# Side-chain substitutions in a minibinder against CutA

The target was the divalent-cation tolerance protein CutA from Opitutae.

Target sequence: MSKLMVGWTTVANEDDADKLARNLLNHKLAACVQVDPPIRSYYNWEGTMHCDTEYRLKIKFVTKDEAHLMEWLKKHHPYTIPQWYAMEASTLPAYLKWAIETTER

Starting binder sequence: QRYRVHFSEHQAQRLKDPEKRRLAVEAARLLATRELPREQAERVLALLRRGTVEAYAEVLRIVQ

All structures and changes in binding described here were computed, and none was measured.

## The first helix and the loop after it

The first step was Arg14Leu, in the binder's first helix. Arg14 formed a salt bridge with the target's Glu54, packed against its Tyr79 and hydrogen-bonded to its Thr80 through the backbone. Relative to the running best, at this point the starting design, the substitution made a poorer predicted binder and was dropped.

Leucine kept the Tyr79 packing and the backbone-to-backbone bond with Thr80, but the salt bridge and some of the bonding to Thr80 disappeared. The binder's Leu15 also lost its contact with Tyr79. Arginine offers both a greasy stem and a charged tip, and leucine probably replaced only the stem.

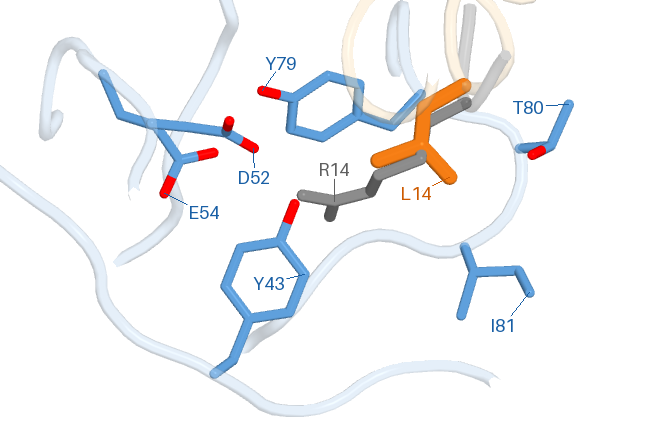
Arg14Leu near the target's Glu54, Tyr79 and Thr80, with the old side chain in gray, the new one in orange and target residues in blue. Each close-up shows one of several predicted models, with close polar atoms joined by dashes; the text counts only contacts that most of the models share.

The second step, Leu15Trp, changed the adjacent loop residue, which packed against the target's Tyr79. In this model, the substitution appeared to leave the binder much worse at binding, and Leu15 stayed.

The variant could not be placed on the target with confidence, so there were no new contacts to interpret. Both residues are hydrophobic, but tryptophan's rigid double ring is much larger and may not have fitted the space beside Tyr79.

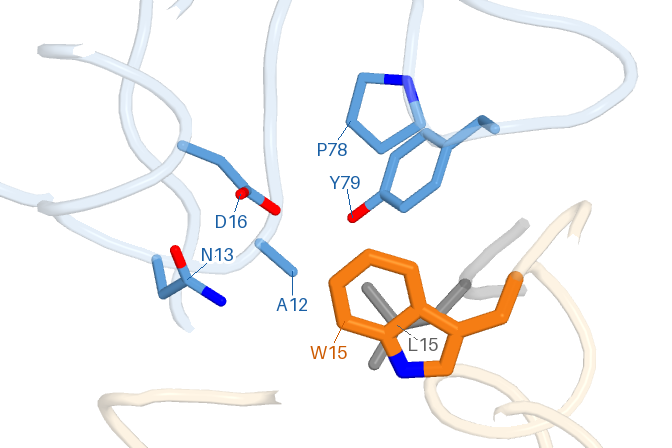
Leu15Trp with the target's Ala12, Asn13, Asp16, Pro78 and Tyr79.

## Contacts with the target's acidic stretch and nearby residues

The third step combined Lys20Arg in the binder's second helix with Arg49Tyr in its third. Lys20 formed a salt bridge with the target's Asp16, and Arg49 made a backbone-to-backbone hydrogen bond with the target's Glu14. Per the model, the pair probably lowered affinity, and it was not kept.

Arg20 retained the salt bridge and added a hydrogen bond to the target's Asn13. Tyr49 retained the backbone bond and packed on the target's Glu14 and Tyr55. Elsewhere, the backbone of the binder's Leu48 bonded to Asn13, and its Arg50 traded a backbone bond with the target's Asp15 for packing. Meanwhile, Arg14 lost some bonding to Thr80 and Leu15 came away from Tyr79. Those losses, or the removal of a positive charge near Glu14, may have outweighed the gains, but this step could not separate the two substitutions.

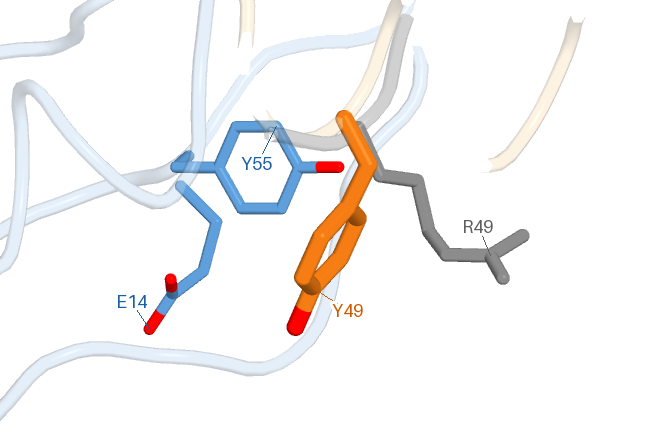
Arg49Tyr beside the target's Glu14 and Tyr55.

The fourth step paired Gln11Asn with Lys16Val. The binder's Gln11, in the first helix, packed on the target's Ala12 and Asp52 and hydrogen-bonded to Tyr79 and the backbone of Thr53. The binder's Lys16, in the following loop, hydrogen-bonded to the target backbone at Lys74, Lys75 and His77. It also paired its own backbone with that of Pro78 and packed on Tyr79 and Thr80. The predicted effect was strongly unfavorable for binding, so both original residues remained.

No reliable bound arrangement emerged. Asparagine carries glutamine's amide on a shorter stem, and valine has no side-chain hydrogen-bond donor. Either change could have broken important contacts.

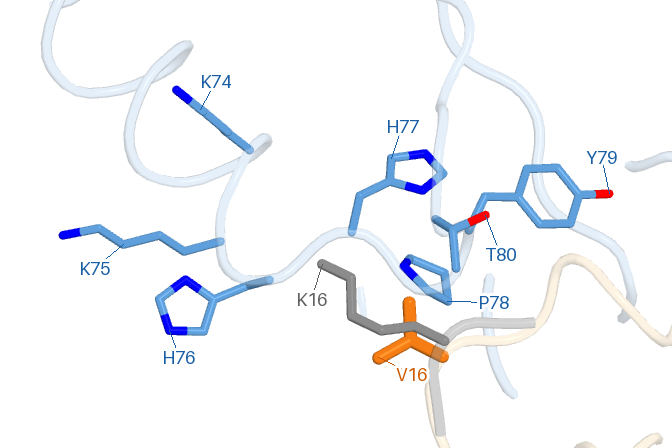
Lys16Val beside the target segment from Lys74 to Thr80.

The fifth step was Ser8Thr, in the loop before the binder's first helix, where serine hydrogen-bonded to the target's Asp52. The prediction put this variant far behind the running best, and it was discarded.

Again the model found no convincing complex. Threonine keeps the hydroxyl but adds a methyl group, which may have crowded the site or turned the hydroxyl away from Asp52. A chemically conservative substitution is not necessarily a mild one at an interface.

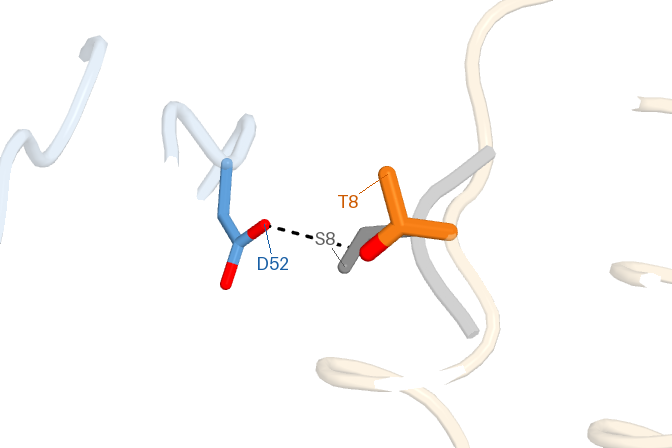
Ser8Thr next to the target's Asp52.

The sixth step introduced Arg49Asn and Gly51Ser around the end of the binder's third helix. Arg49 had its backbone bond with the target's Glu14, while Gly51, in the loop, only grazed the target's Asn13. Relative to the running best, these substitutions made a far poorer predicted binder, and neither was retained.

The position of the binder was too uncertain to assign contacts. Asparagine removed a positive charge near acidic target residues, and serine may have strained a turn that needed glycine's flexibility. Which mattered more was unresolved.

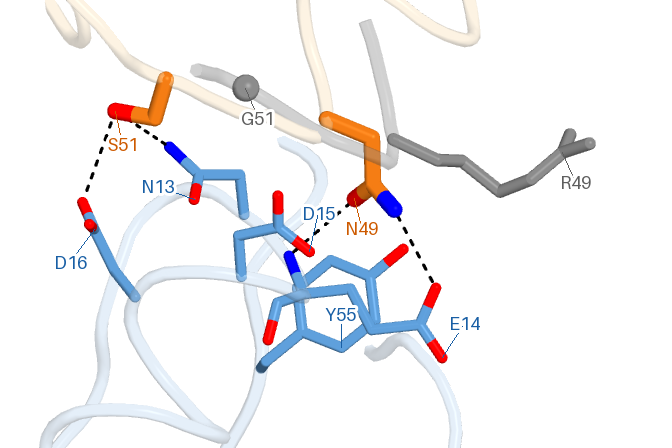
Arg49Asn and Gly51Ser with the target's Asn13, Glu14, Asp15, Asp16 and Tyr55.

## The loop facing the target's backbone

The seventh step, Lys16Pro, replaced the binder lysine that bonded to the backbone of the target's Lys74, Lys75, His77 and Pro78 and lay against Tyr79 and Thr80. In this model, proline appeared to leave the binder much worse at binding, and the running best was unchanged.

The variant had no dependable docked structure. Proline lacks both lysine's terminal amine and a backbone NH, and it restricts the shape of a loop. It probably could not reproduce the hydrogen bonds to this segment.

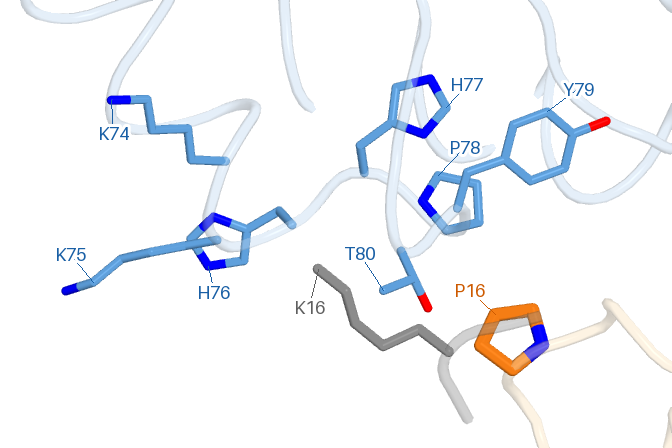
Lys16Pro alongside target residues Lys74 through Thr80.

## The rim and the helices behind it

The eighth step combined Gln40Glu with Thr52Ser. The binder's Gln40, in the third helix, had no persistent target contact, while its Thr52, in the next loop, packed on the target's Asp15. Per the model, the pair probably boosted affinity, and this design became the running best.

Neither new residue held a steady contact, but their surroundings changed. The binder's Arg49 gained a salt bridge with Glu14 and a backbone bond with Asp15, while Arg50 lost its own backbone bond to Asp15. The backbone of Leu48 also bonded to the target's Asn13. A smaller residue at position 52 may have let the helix end settle differently, although neither substitution was tested alone.

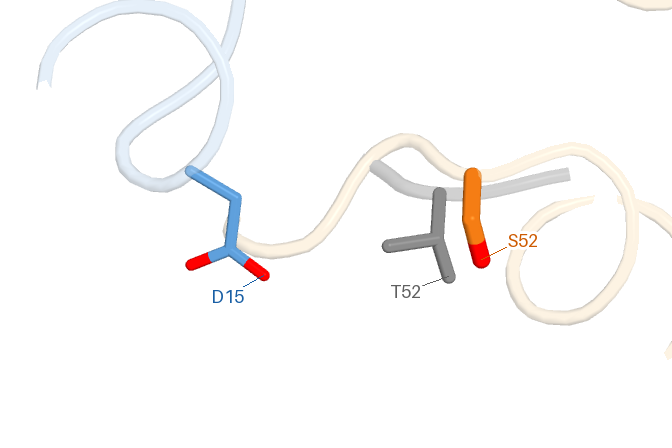
Thr52Ser near the target's Asp15.

The ninth step added Leu45Arg in the binder's third helix and Leu60Ile in its fourth. Neither leucine touched the target consistently. The computed effect was favorable for binding, and both substitutions were carried forward.

The new side chains also lacked steady contacts. The binder's His6 lost a hydrogen bond to the backbone of the target's Cys51, and Arg49 lost its salt bridge with Glu14. The contacts therefore did not explain the gain.

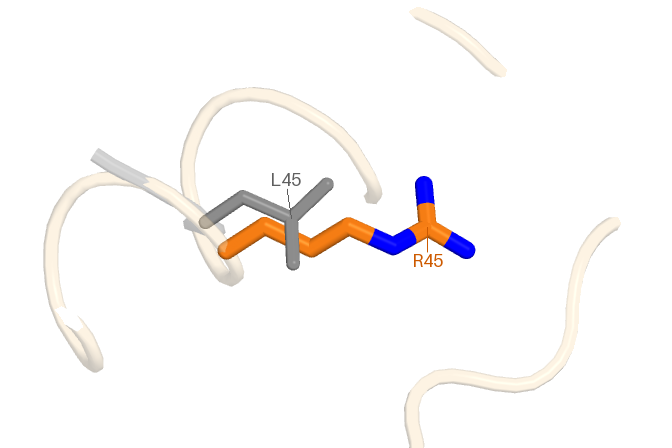
Leu45Arg, with no target residue close enough to be drawn.

## Polar and aromatic contacts across the interface

The tenth step made Lys20Arg alone, at the binder position that formed a salt bridge with the target's Asp16. The variant was predicted to come out ahead of the running best and took its place.

Arg20 kept the salt bridge and added a hydrogen bond to the target's Asn13. Its broad guanidinium group can engage neighboring partners at once, which probably accounted for the improvement. This pointed to Arg49Tyr as the likelier liability in the third step, although the rest of the binder had changed since then.

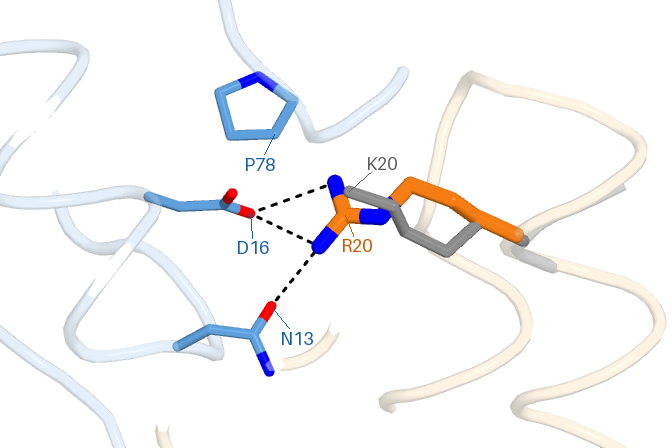
Lys20Arg with the target's Asn13, Asp16 and Pro78.

The eleventh step made Lys16Val alone. The binder's Lys16 still bonded to the target backbone at Lys74, Lys75, His77 and Pro78 and packed on Tyr79 and Thr80. Relative to the running best, valine made a far poorer predicted binder, so lysine stayed.

This time the complex could be interpreted. Val16 kept the backbone bond with Pro78 and packed on Pro78 and Thr80, but it lost the Tyr79 packing and the bonds to Lys74, Lys75 and His77. Those residues lie where a target helix ends, a place where exposed carbonyl oxygens can welcome a positive amine. Neither valine nor proline could supply one. Lys16Val might thus have been enough to explain the fourth step, leaving the effect of Gln11Asn unknown.

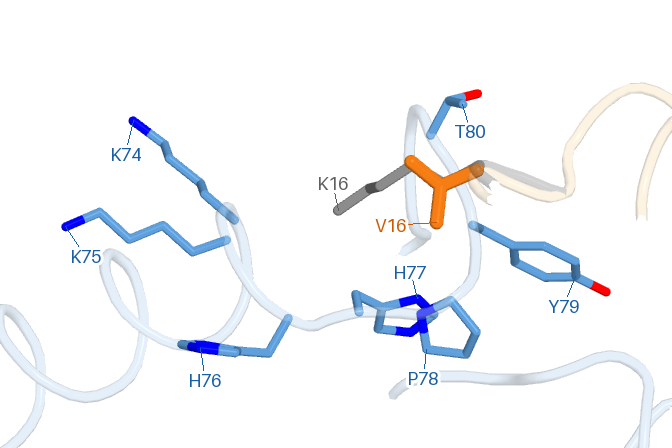
Lys16Val facing the target's Lys74, Lys75, His77, Pro78, Tyr79 and Thr80.

The twelfth step combined His10Ser with the reversal Arg20Lys. The binder's His10, in the first helix, hydrogen-bonded to the target's Tyr43 and packed on Tyr43 and Trp45, while Arg20 engaged Asn13 and Asp16. In this model, the pair appeared to leave the binder worse at binding, and it was set aside.

Ser10 preserved histidine's contacts and also packed on the target's His50. Lys20, however, lost the Asn13 bond and only brushed Asp16. Together with the tenth step, this suggested that the reversal contributed to the decline. The effect of serine itself remained uncertain.

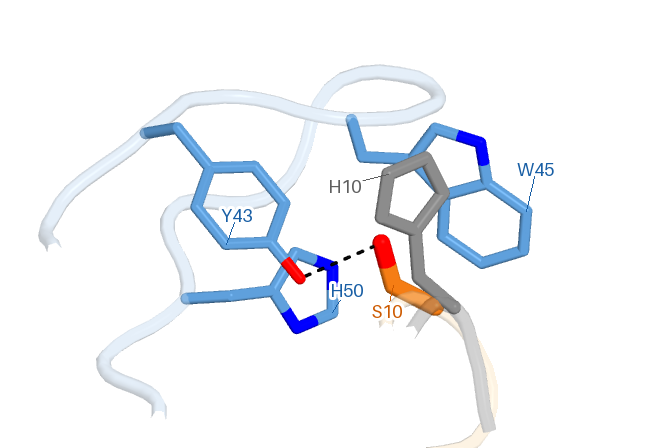
His10Ser among the target's Tyr43, Trp45 and His50.

## Positions away from the contact surface

The thirteenth step was Val63Ala, near the end of the binder's fourth helix, where valine had no steady target contact. Per the model, it probably made little difference to affinity, and it was not adopted. Alanine did not engage the target either, so the lost bulk apparently mattered little to the interface.

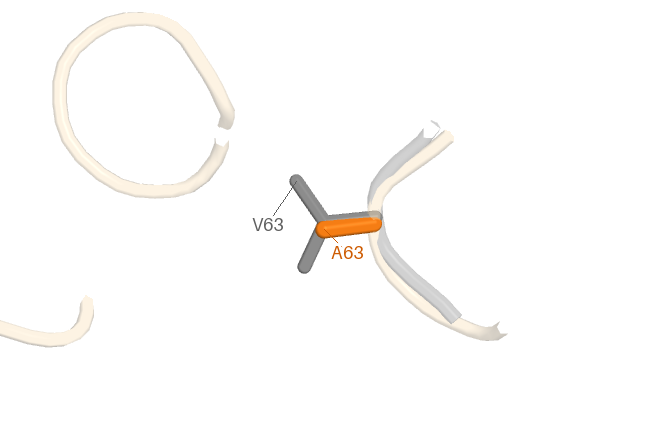
Val63Ala, with no target residue within drawing range.

The fourteenth step paired Val63Ala with Pro37Ser, in the loop before the binder's third helix. Neither original residue held a contact with the target. The predicted effect was roughly neutral for binding, and the running best stood. Both replacements likewise stayed out of the interface, and any flexibility that serine added seemed to be tolerated.

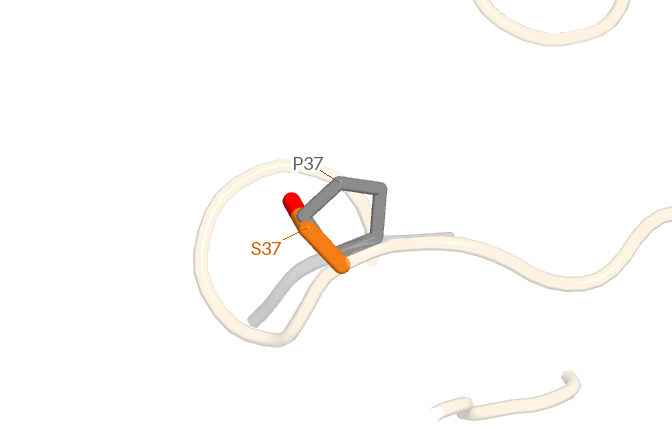
Pro37Ser, shown without target residues because none lay nearby.

The fifteenth step, Val59Ile, enlarged a residue in the binder's fourth helix that had no lasting target contact. The variant was predicted to be about level with the running best and was not kept. Isoleucine made no steady contact of its own. The binder's His10 gained a hydrogen bond to the target's Trp45, a reminder that an added contact need not improve a prediction.

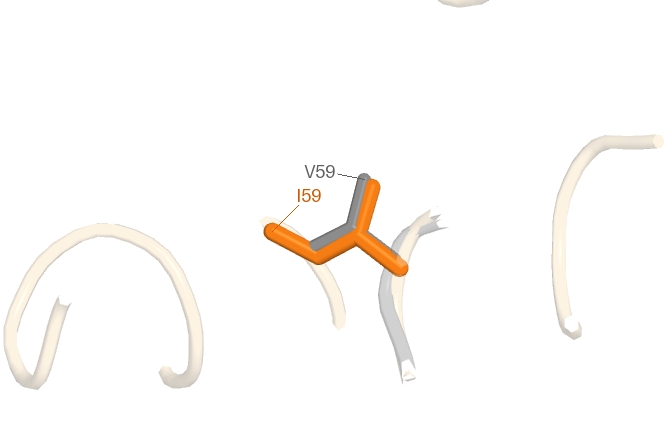
Val59Ile, too far from the target for any of its residues to be shown.

The sixteenth step, Glu26Arg, reversed a charge in the binder's second helix, where glutamate had no regular target partner. Relative to the running best, it made an essentially equivalent predicted binder, and Glu26 remained. Arginine found no partner either, suggesting that positive charge was not useful simply anywhere on the binder.

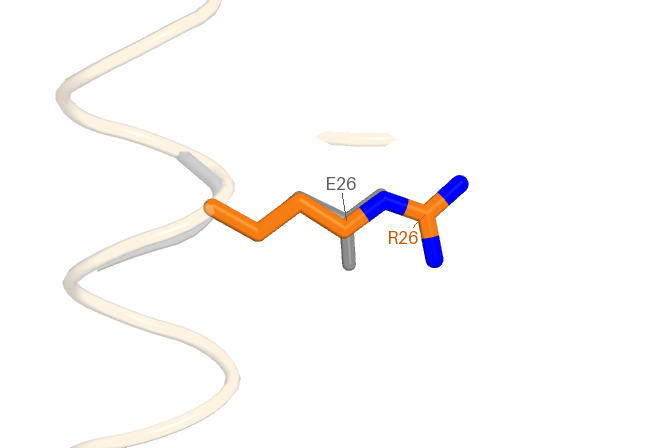
Glu26Arg, with no target residue near enough to appear.

## The assembled interface

The best design overall came from the tenth step and carried Lys20Arg, Gln40Glu, Leu45Arg, Thr52Ser and Leu60Ile. It was predicted to bind far better than the starting design, with a confidently modelled interface.

Final binder sequence: QRYRVHFSEHQAQRLKDPERRRLAVEAARLLATRELPREEAERVRALLRRGSVEAYAEVIRIVQ

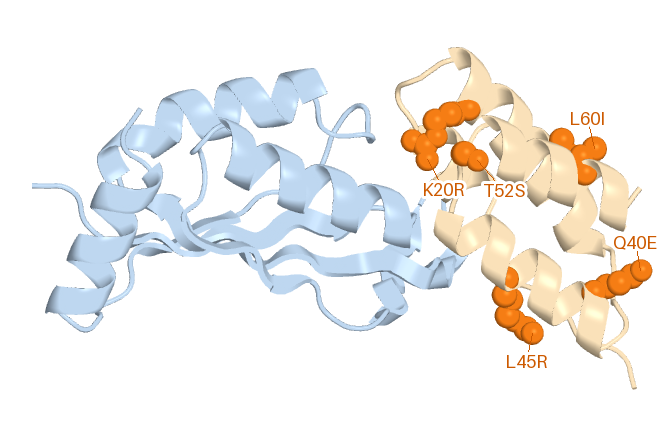
The final complex, with the target in pale blue, the binder in pale orange and the side chains that differ from the start as orange spheres.

Against this target, the predictions favored preserving the binder's first helix and flanking loops. Position 16 called for lysine's long, charged side chain to reach the target backbone at Lys74, Lys75 and His77. Position 14 favored arginine over leucine opposite Glu54, position 15 a modest hydrophobe against Tyr79, and position 8 a small, unbranched hydroxyl beside Asp52. The binder's Gln11 bonded to Thr53 and Tyr79, and its His10 lay against Tyr43 and Trp45, though neither was changed alone.

Along the target's Asn13 to Asp16 stretch, the predictions favored arginine at binder position 20, spanning Asn13 and Asp16. In the final model, the binder's Arg49 again formed a salt bridge with Glu14 and made backbone bonds with Glu14 and Asp15. Its Arg50 packed on Asp15, while Tyr56 and the Leu48 backbone bonded to Asn13. Both variants that replaced Arg49 fared worse, though each carried another substitution.

The predictions argued against valine or proline at position 16, extra bulk at 8 or 15, and losing the charge at 14. The substitutions tried at 26, 37, 59 and 63 offered no clear benefit. Overall, the model favored an intact network of hydrogen bonds around the target's Tyr79, with positive side chains placed where they could reach its acidic residues and exposed backbone.